# A helical minibinder on a bacterial DUF1795 protein

The starting design is a 65-residue minibinder that rests its second helix across strands of its target, a bacterial DUF1795 domain-containing protein. Its first helix covers a neighboring hairpin, and its third touches a loop.

Target sequence: MEWVRISFGTFSLKTTREWQFFPIERFILARPDTRVGLLKISPAENSPQLSPSADDLFRSMEKLIAATPLSAPFDVRKPQSNDPLFGAASYKIHSNQQDFFTRAWFLSRDRHITFATYGCPWATYQTDAAQREIYQCEQMVLSIRHEAS

Starting binder sequence: SKYKKAVEELADEIIELMKVAPKVMDGDELQILALMIEHAKNEKEYEKVKKMYDKLYDEVMKKLQ

Predicted complex (target, then binder):
């Protein structure tokens, strides 16, 4: 499947035709044809004067994850002192008597910090379809660009 | 059938609620609700999501006042 870049104003990412995007006021929702999970992308407005270090970004990730009710995070990727700064973690959420898998990504690039989450039912996250969706989500997030206006 | 159409309609309603709800809450609860309707397998599961949607809809509309 061919990867192509799509744009929402100055925000852009690479994706495939398998994903449908719903730009909503504060975030973008993306839904795959396989319908196992959903991706939510929250592009943040940033100050050009505030770029986190790898350690700063990781501490922010730890705080966000620690506030999440349920499990210790797993499959943690610590941000490195590379461009872009990119961190990720997986965790379990309990909501409405059901368990959900979440993988969160944190990206600092182009003087913007972007937060994204993929979610699916906990029972499904190890299926081939969910793993393929998670892989695609990571590639989409890593491709995010913000053009200067 | 009647049940499949109701699931599709509720999925659409959840997306429409997402367009206004972020003004008064983050989208995590809505993402969960959207996941639940996508995986509803029977009328009982549909009714559970419908009840949750109605409650959340009322909460969002109250906060938008």
């Amino acid at each position: 499947m061919e990867w192509v870049r799509i744009s929402f104003g100055t925000f852009s990412l690479k994706t495939t035709r398998e994903w449908q995007f719903f730009p909503i006021e504060r975030f973008i929702l993306a839904r795959p044809d396989t319908r196992v999970g959903l991706l939510k992308i929250s592009p943040a407005e940033n100050s050009p004067q505030l770029s986190p270090s790898a350690d700063d970004l990781f501490r922010s990730m730890e705080k966000l994850i620690a506030a999440t009710p349920l499990s210790a995070p797993f499959d943690v990727r610590k941000p490195q002192s590379n461009d872009p700064l990119f961190g990720a973690a997986s965790y379990k959420i309990h909501s409405n008597q059901q368990d959900f898998f979440t993988r969160a990504w944190f990206l600092s690039r182009d003087r913007h910090i972007t937060f994204a989450t993929y979610g699916c039912p906990w029972a499904t996250y190890q299926t081939d379809a969910a793993q393929r969706e998670i892989y695609q989500c990571e590639q989409m997030v890593l491709s995010i660009r913000h053009e200067a206006s | 059938s009647k049940y499949k159409k109701a699931v599709e309609e509720l999925a659409d309603e959840i997306i429409e609620l997402m367009k206004v709800a972020p003004k008064v809450m983050d989208g995590d609860e809505l993402q969960i609700l959207a996941l639940m309707i996508e995986h509803a397998k029977n009328e009982k599961e549909y009714e559970k999501v419908k009840k949750m949607y109605d409650k959340l809809y009322d909460e969002v509309m109250k906060k938008l006042q």

All structures and binding effects described here come from computational prediction, not measurement. Each round makes replacements in the incumbent, the best design so far, and is judged against it.

## The end of the second helix

Round 1 changes binder histidine 39 to leucine. The histidine lies against target Val36 and Pro121 and hydrogen-bonds to the Val36 backbone. Predicted affinity falls sharply, and no reliable pose emerges. Leucine's side chain cannot form that bond, which may explain the loss.

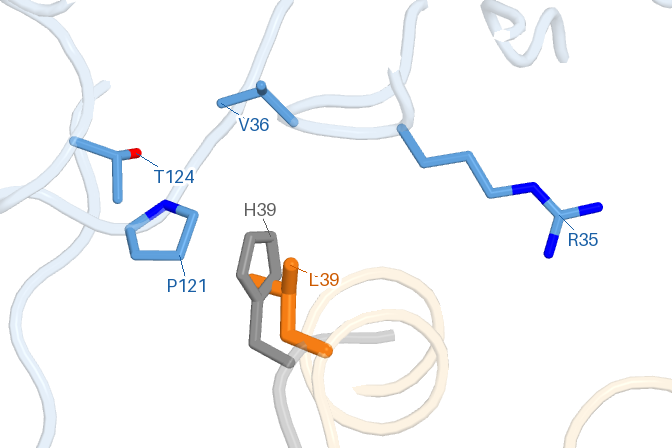
Histidine 39 to leucine near target Val36 and Pro121, with the old side chain gray, the new one orange and target residues blue. Only one of the repeated predictions is pictured each time, with dashes for its possible hydrogen bonds; a bond that most other predictions lack is treated as absent in the text.

Round 2 takes the same histidine 39 to phenylalanine. Predicted binding is weaker, and the binder's placement is uncertain. A flat ring may mimic histidine better than leucine does, but it too lacks the hydrogen bond. His39 stays.

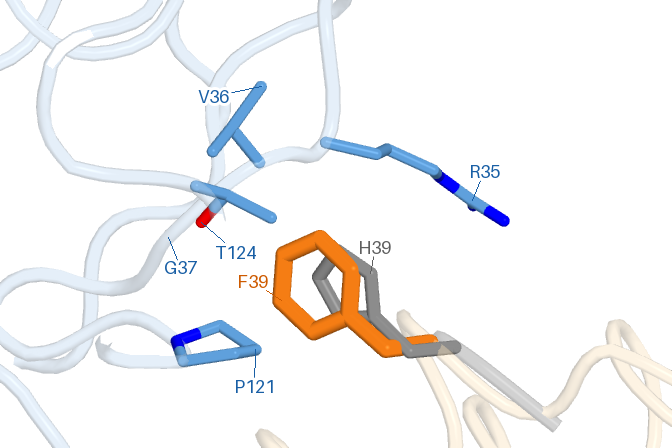
Histidine 39 to phenylalanine beside target Val36, Gly37 and Pro121.

## The hairpin and the central strands

Round 3 changes binder lysine 19 to valine and isoleucine 32 to glutamate. The lysine grazes target Ile24, and the isoleucine rests on Phe100. Predicted affinity is essentially unchanged, so the incumbent stands. Val19 meets target Ile24, while Glu32 keeps the Phe100 contact and hydrogen-bonds to Ser95 and Asn96. These gains may be offset elsewhere, as binder Gln31 loses its bond to the target Leu38 backbone.

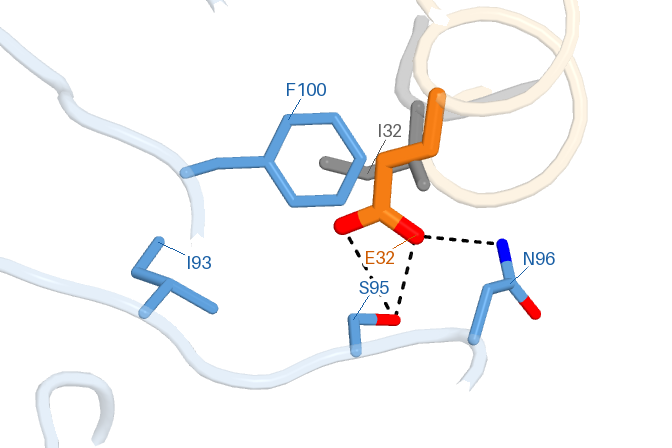
Isoleucine 32 to glutamate near target Ser95, Asn96 and Phe100.

In round 4, binder isoleucine 15 to glycine accompanies lysine 23 to tyrosine. The old residues contact target Phe22 and Glu25, respectively. The modelled interface deteriorates and yields no dependable pose. Glycine removes a nonpolar side chain and tends to loosen helices, although the tyrosine could also contribute.

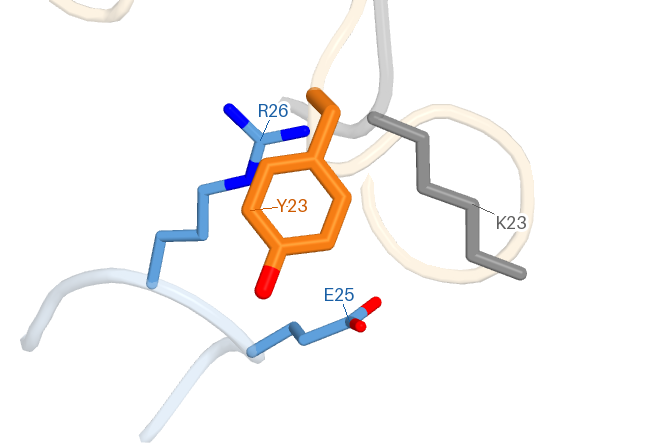
Lysine 23 to tyrosine near target Glu25 and Arg26, with the variant overlaid on the earlier pose.

Round 5 changes binder isoleucine 32 to threonine and alanine 34 to lysine. Ile32 lies on target Phe100, while Ala34 only brushes Leu38. Predicted binding is much weaker, with no trustworthy geometry. Threonine may cover Phe100 poorly, or the lysine may be repelled by target Arg31.

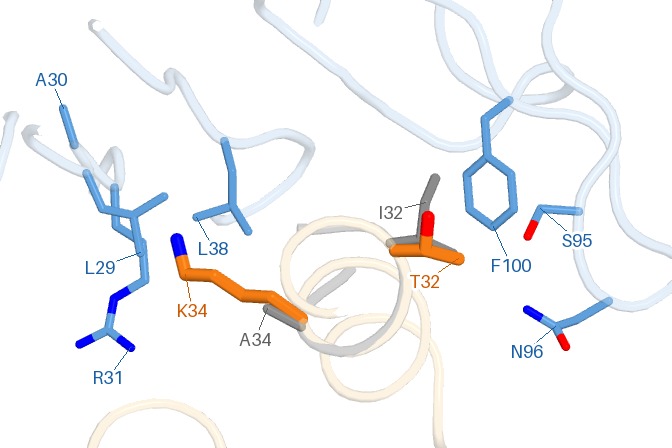
Isoleucine 32 to threonine and alanine 34 to lysine, overlaid on the earlier pose near target Arg31, Leu38 and Phe100.

Round 6 changes binder proline 22 to tyrosine, where the proline touches target Ile24, Arg26 and Phe27. Predicted affinity rises markedly, and the variant becomes the incumbent. Tyr22 lies along target Glu25 and Arg26, with a hydrogen bond to the former and a backbone hydrogen bond to the latter. Binder Asp12 also gains a salt bridge to target Arg31. A large ring with a polar tip seems to suit this charged turn, and removing proline restores a backbone amide hydrogen.

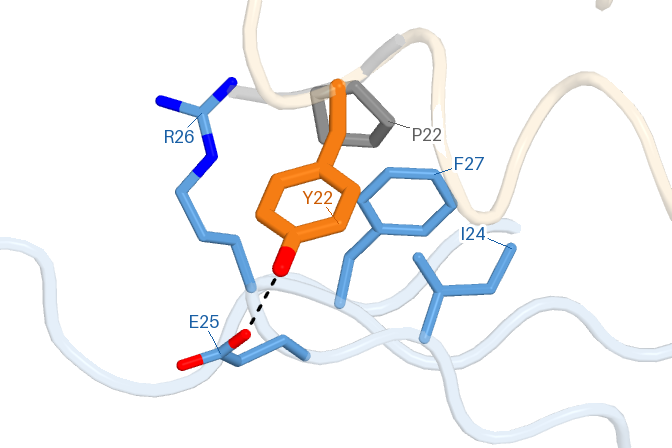
Proline 22 to tyrosine beside target Ile24, Glu25, Arg26 and Phe27.

## The flanks of the second helix

Round 7 changes binder glutamate 38 to lysine. The glutamate forms a salt bridge with target Arg35. The replacement is computed to be strongly unfavorable, and the binder cannot be placed reliably. Charge reversal probably turns attraction into repulsion beside target Arg35 and Arg31.

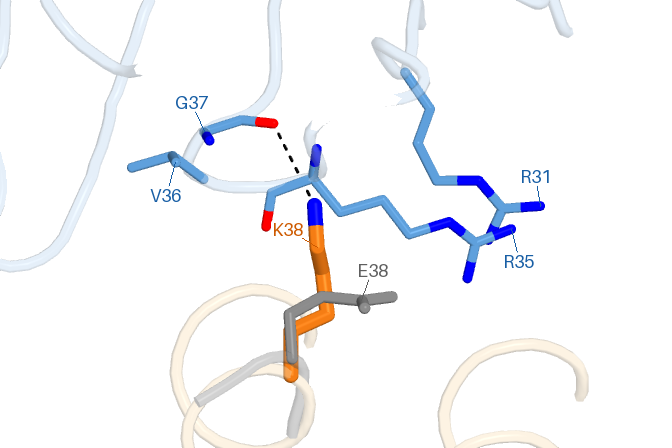
Glutamate 38 to lysine near target Arg31 and Arg35.

Round 8 changes binder isoleucine 32 to leucine and methionine 36 to leucine. Both touch target Phe100, with the isoleucine also reaching Ser95 and the methionine Asn96. The modelled interaction gets weaker. Leu32 trades target Ser95 for Asn96, Leu36 retains only Phe100, and binder Met52 loses Asn96. Shape and reach therefore appear to matter beyond hydrophobicity, though neither replacement is tested alone.

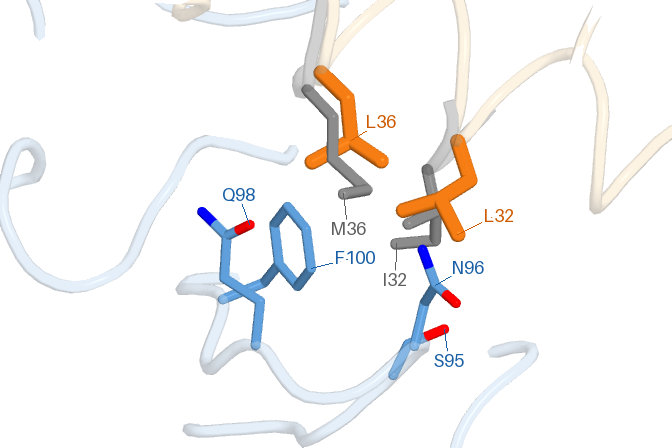
Isoleucine 32 and methionine 36 to leucine near target Ser95, Asn96 and Phe100.

Round 9 pairs binder aspartate 28 to asparagine with alanine 34 to tyrosine. The aspartate makes a salt bridge to target Lys40, and the alanine scarcely reaches Leu38. Predicted binding is stronger, and both replacements are carried forward. Asn28 hydrogen-bonds to the target Ile65 backbone, while Tyr34 lies against target Arg31 and Leu38. The ring plausibly fills space that alanine leaves open, but either replacement could supply the gain.

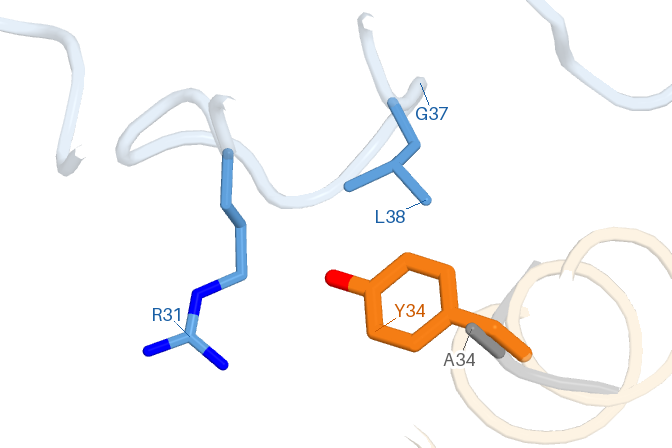
Alanine 34 to tyrosine beside target Arg31, Gly37 and Leu38.

## The first helix and its neighbors

Round 10 changes binder tyrosine 22 to histidine. The tyrosine now contacts target Ile24, Arg26 and Phe27 and hydrogen-bonds to Glu25. Predicted affinity hardly moves, and Tyr22 is retained. His22 touches all four residues without the hydrogen bond, suggesting that ring contact suffices in this background.

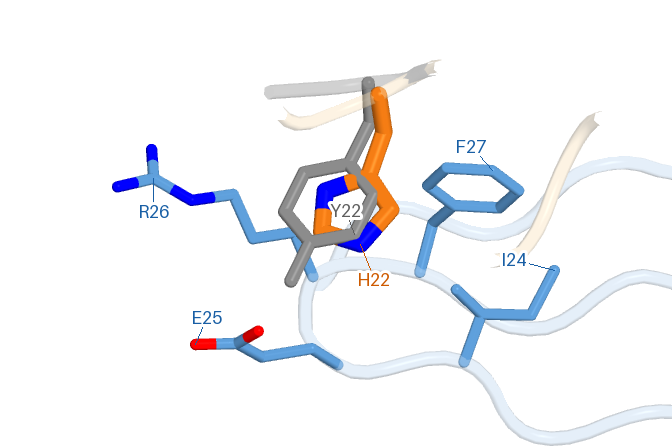
Tyrosine 22 to histidine near target Ile24, Glu25, Arg26 and Phe27.

Round 11 changes binder aspartate 12 to serine and methionine 36 to histidine. The aspartate pairs with target Arg31, and the methionine spans Asn96, Gln98 and Phe100. The modelled interface deteriorates. Ser12 has no persistent contact, while His36 hydrogen-bonds to target Ser95 and Gln98 and still touches Phe100. The lost salt bridge may outweigh the new bonds, or histidine may carry its own cost.

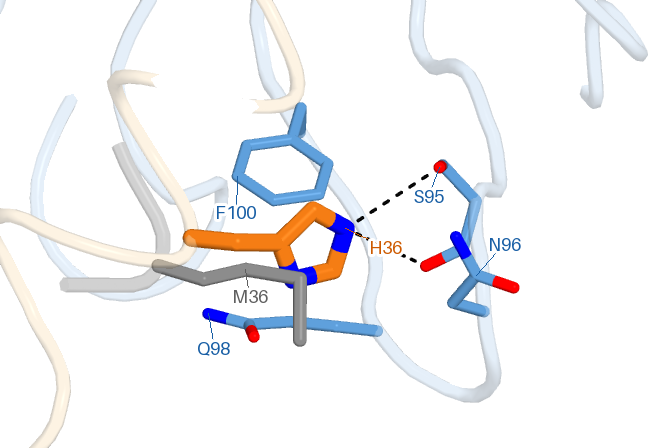
Methionine 36 to histidine among target Ser95, Asn96, Gln98 and Phe100.

Round 12 changes binder methionine 18 to isoleucine and glycine 27 to threonine. The methionine rests on target Leu29, and the glycine skims Lys40. The pair is computed to be favorable and enters the incumbent. Ile18 contacts target Phe27 as well as Leu29, whereas Thr27 only grazes Phe27 and Lys40. Binder Lys19 gains contact with target Phe22, and binder Gln31 a hydrogen bond to Lys40. A closer fit on the hairpin is a plausible cause, with the credit undivided.

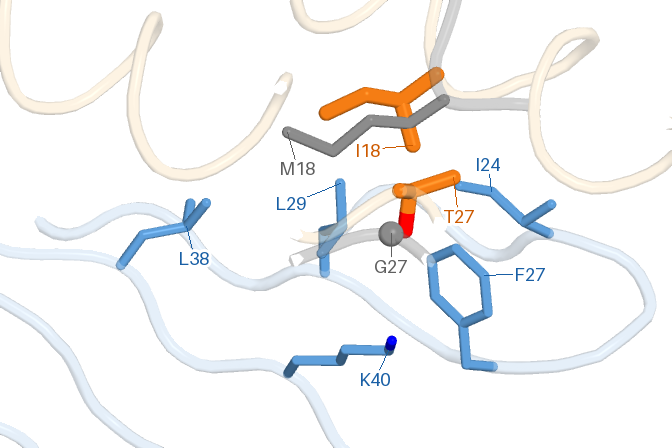
Methionine 18 to isoleucine and glycine 27 to threonine near target Phe27, Leu29 and Lys40.

Round 13 changes binder asparagine 28 to methionine and tyrosine 34 to lysine. The asparagine now lies loosely by target Lys40 and Leu64 through Ala66, while the tyrosine covers Arg31 and Leu38. Predicted affinity falls steeply, leaving no credible pose. As in round 5, lysine near target Arg31 is a suspect, but again it has a companion replacement.

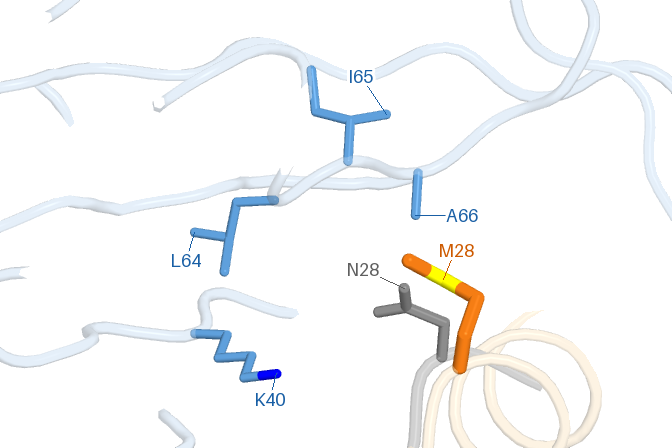
Asparagine 28 to methionine, overlaid on the earlier pose near target Lys40, Leu64, Ile65 and Ala66.

Round 14 repeats binder tyrosine 22 to histidine, now alongside Ile18 and Thr27. The tyrosine covers target Ile24 through Phe27 and hydrogen-bonds to Glu25. Predicted binding is far weaker. The binder shifts, bringing His22 against target Thr68, with a backbone hydrogen bond to Ser95. Tolerance of histidine apparently depends on the surrounding sequence, for reasons the contacts do not reveal.

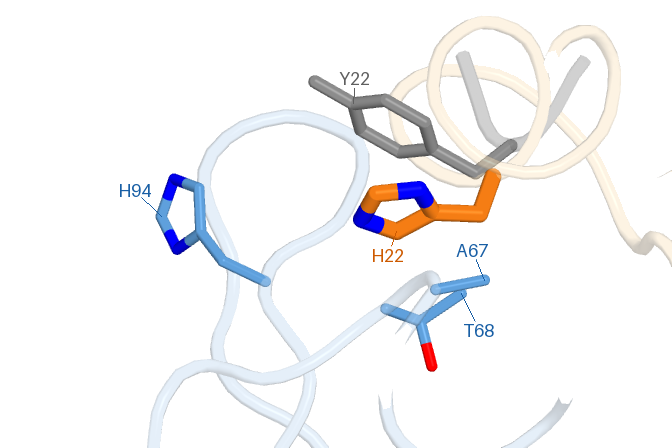
Tyrosine 22 to histidine near target Ala67, Thr68 and His94, with the old binder overlaid on the new pose.

## The core of the contact surface

Round 15 changes binder isoleucine 18 to tryptophan and histidine 39 to tryptophan. The isoleucine sits on target Phe27 and Leu29, and the histidine bonds to the Val36 backbone. The modelled interaction gets much weaker, and the pose is unresolved. Either bulky ring may crowd its site, and Trp39 probably cannot reproduce histidine's bonding geometry.

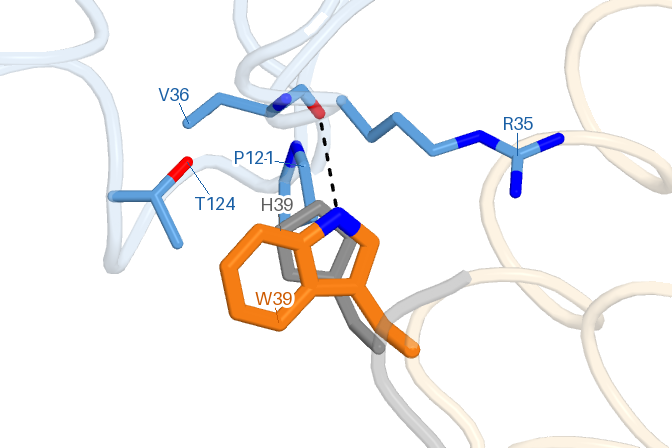
Histidine 39 to tryptophan near target Arg35, Val36, Pro121 and Thr124.

Round 16 changes binder glutamine 31 to arginine and leucine 35 to phenylalanine. The glutamine touches target Leu38 and bonds to Lys40; the leucine nestles among Gly37, Phe100, Gly119 and Cys120. The modelled interface deteriorates severely, with no convincing placement. Arginine may repel Lys40, and phenylalanine may overfill the hollow above the glycines.

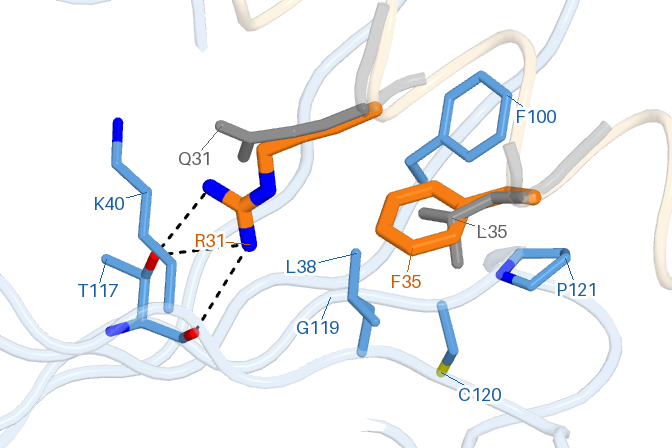
Leucine 35 to phenylalanine and glutamine 31 to arginine near target Lys40, Phe100 and Gly119.

Round 17 changes binder leucine 35 to aspartate in that same hollow, and methionine 52 to glutamine, where the methionine touches target Asn96. Predicted affinity falls greatly. Asp35 contacts target Phe100, Cys120 and Pro121, while Gln52 hydrogen-bonds to Asn96. Burying a charge in nonpolar surroundings is the likelier cost, though it is not isolated.

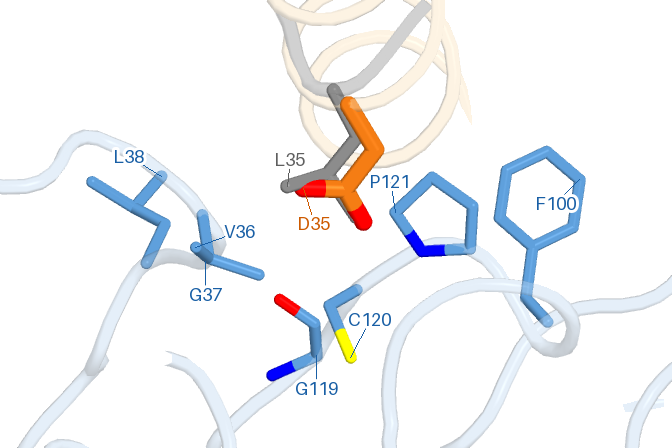
Leucine 35 to aspartate among target Gly37, Phe100, Cys120 and Pro121.

Round 18 changes binder glutamine 31 to aspartate and methionine 36 to glutamine. The first contacts target Leu38 and Lys40, the second Asn96, Gln98 and Phe100. Predicted binding is about the same, and the incumbent remains. Asp31 forms a salt bridge with target Lys40, and Gln36 hydrogen-bonds to Asn96 and Gln98 while touching Phe100. These polar contacts may just repay the cost of shedding water.

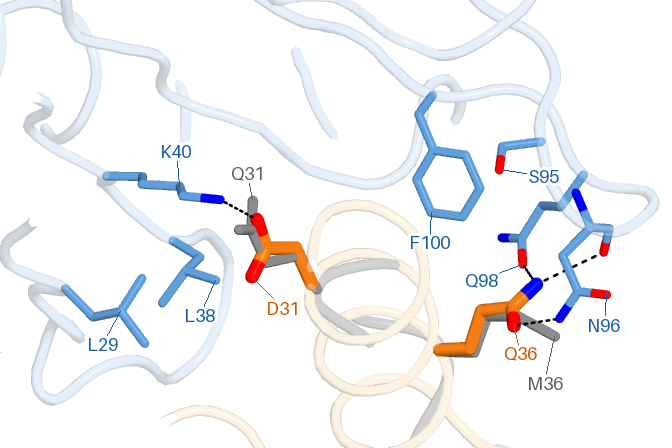
Methionine 36 to glutamine and glutamine 31 to aspartate near target Lys40, Asn96, Gln98 and Phe100.

## The whole interface

The best design comes from round 12, with predicted binding far stronger than the start's and a confidently modelled interface. It carries Ile18, Tyr22, Thr27, Asn28 and Tyr34.

Final binder sequence: SKYKKAVEELADEIIELIKVAYKVMDTNELQILYLMIEHAKNEKEYEKVKKMYDKLYDEVMKKLQ

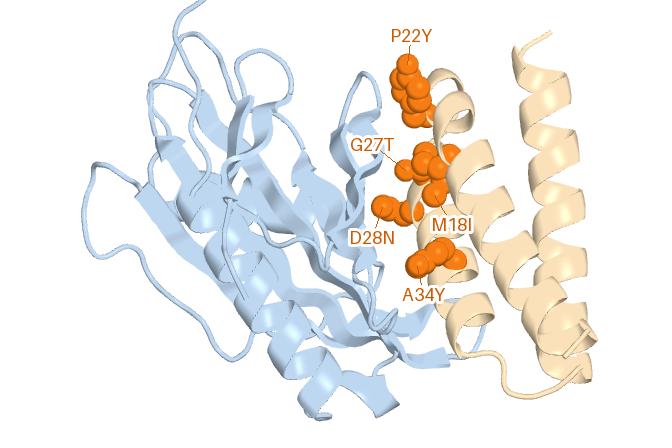
The final complex, with the target pale blue, the binder pale orange and side chains that differ from the start as orange spheres.

The predictions favor a second helix with leucine at 35 in the glycine-lined hollow and histidine at 39 bonding to the target backbone. Binder Ile32 and Met36 suit target Phe100, although glutamate and glutamine, respectively, are tolerated in the pairs tried. On the hairpin, they favor tyrosine at binder position 22 and isoleucine at 18, the latter tested together with Thr27.

Around this core, target Arg31, Arg35 and Lys40 are best matched in the models by acidic, polar or aromatic partners: binder Asp12, Glu38, glutamine or aspartate at 31, and Tyr34 accompanied by Asn28. The predictions disfavor lysine at 38 and nonpolar replacements at 39. Paired replacements also caution against positive charge at 31 or 34, extra bulk or charge at 35, and glycine at 15.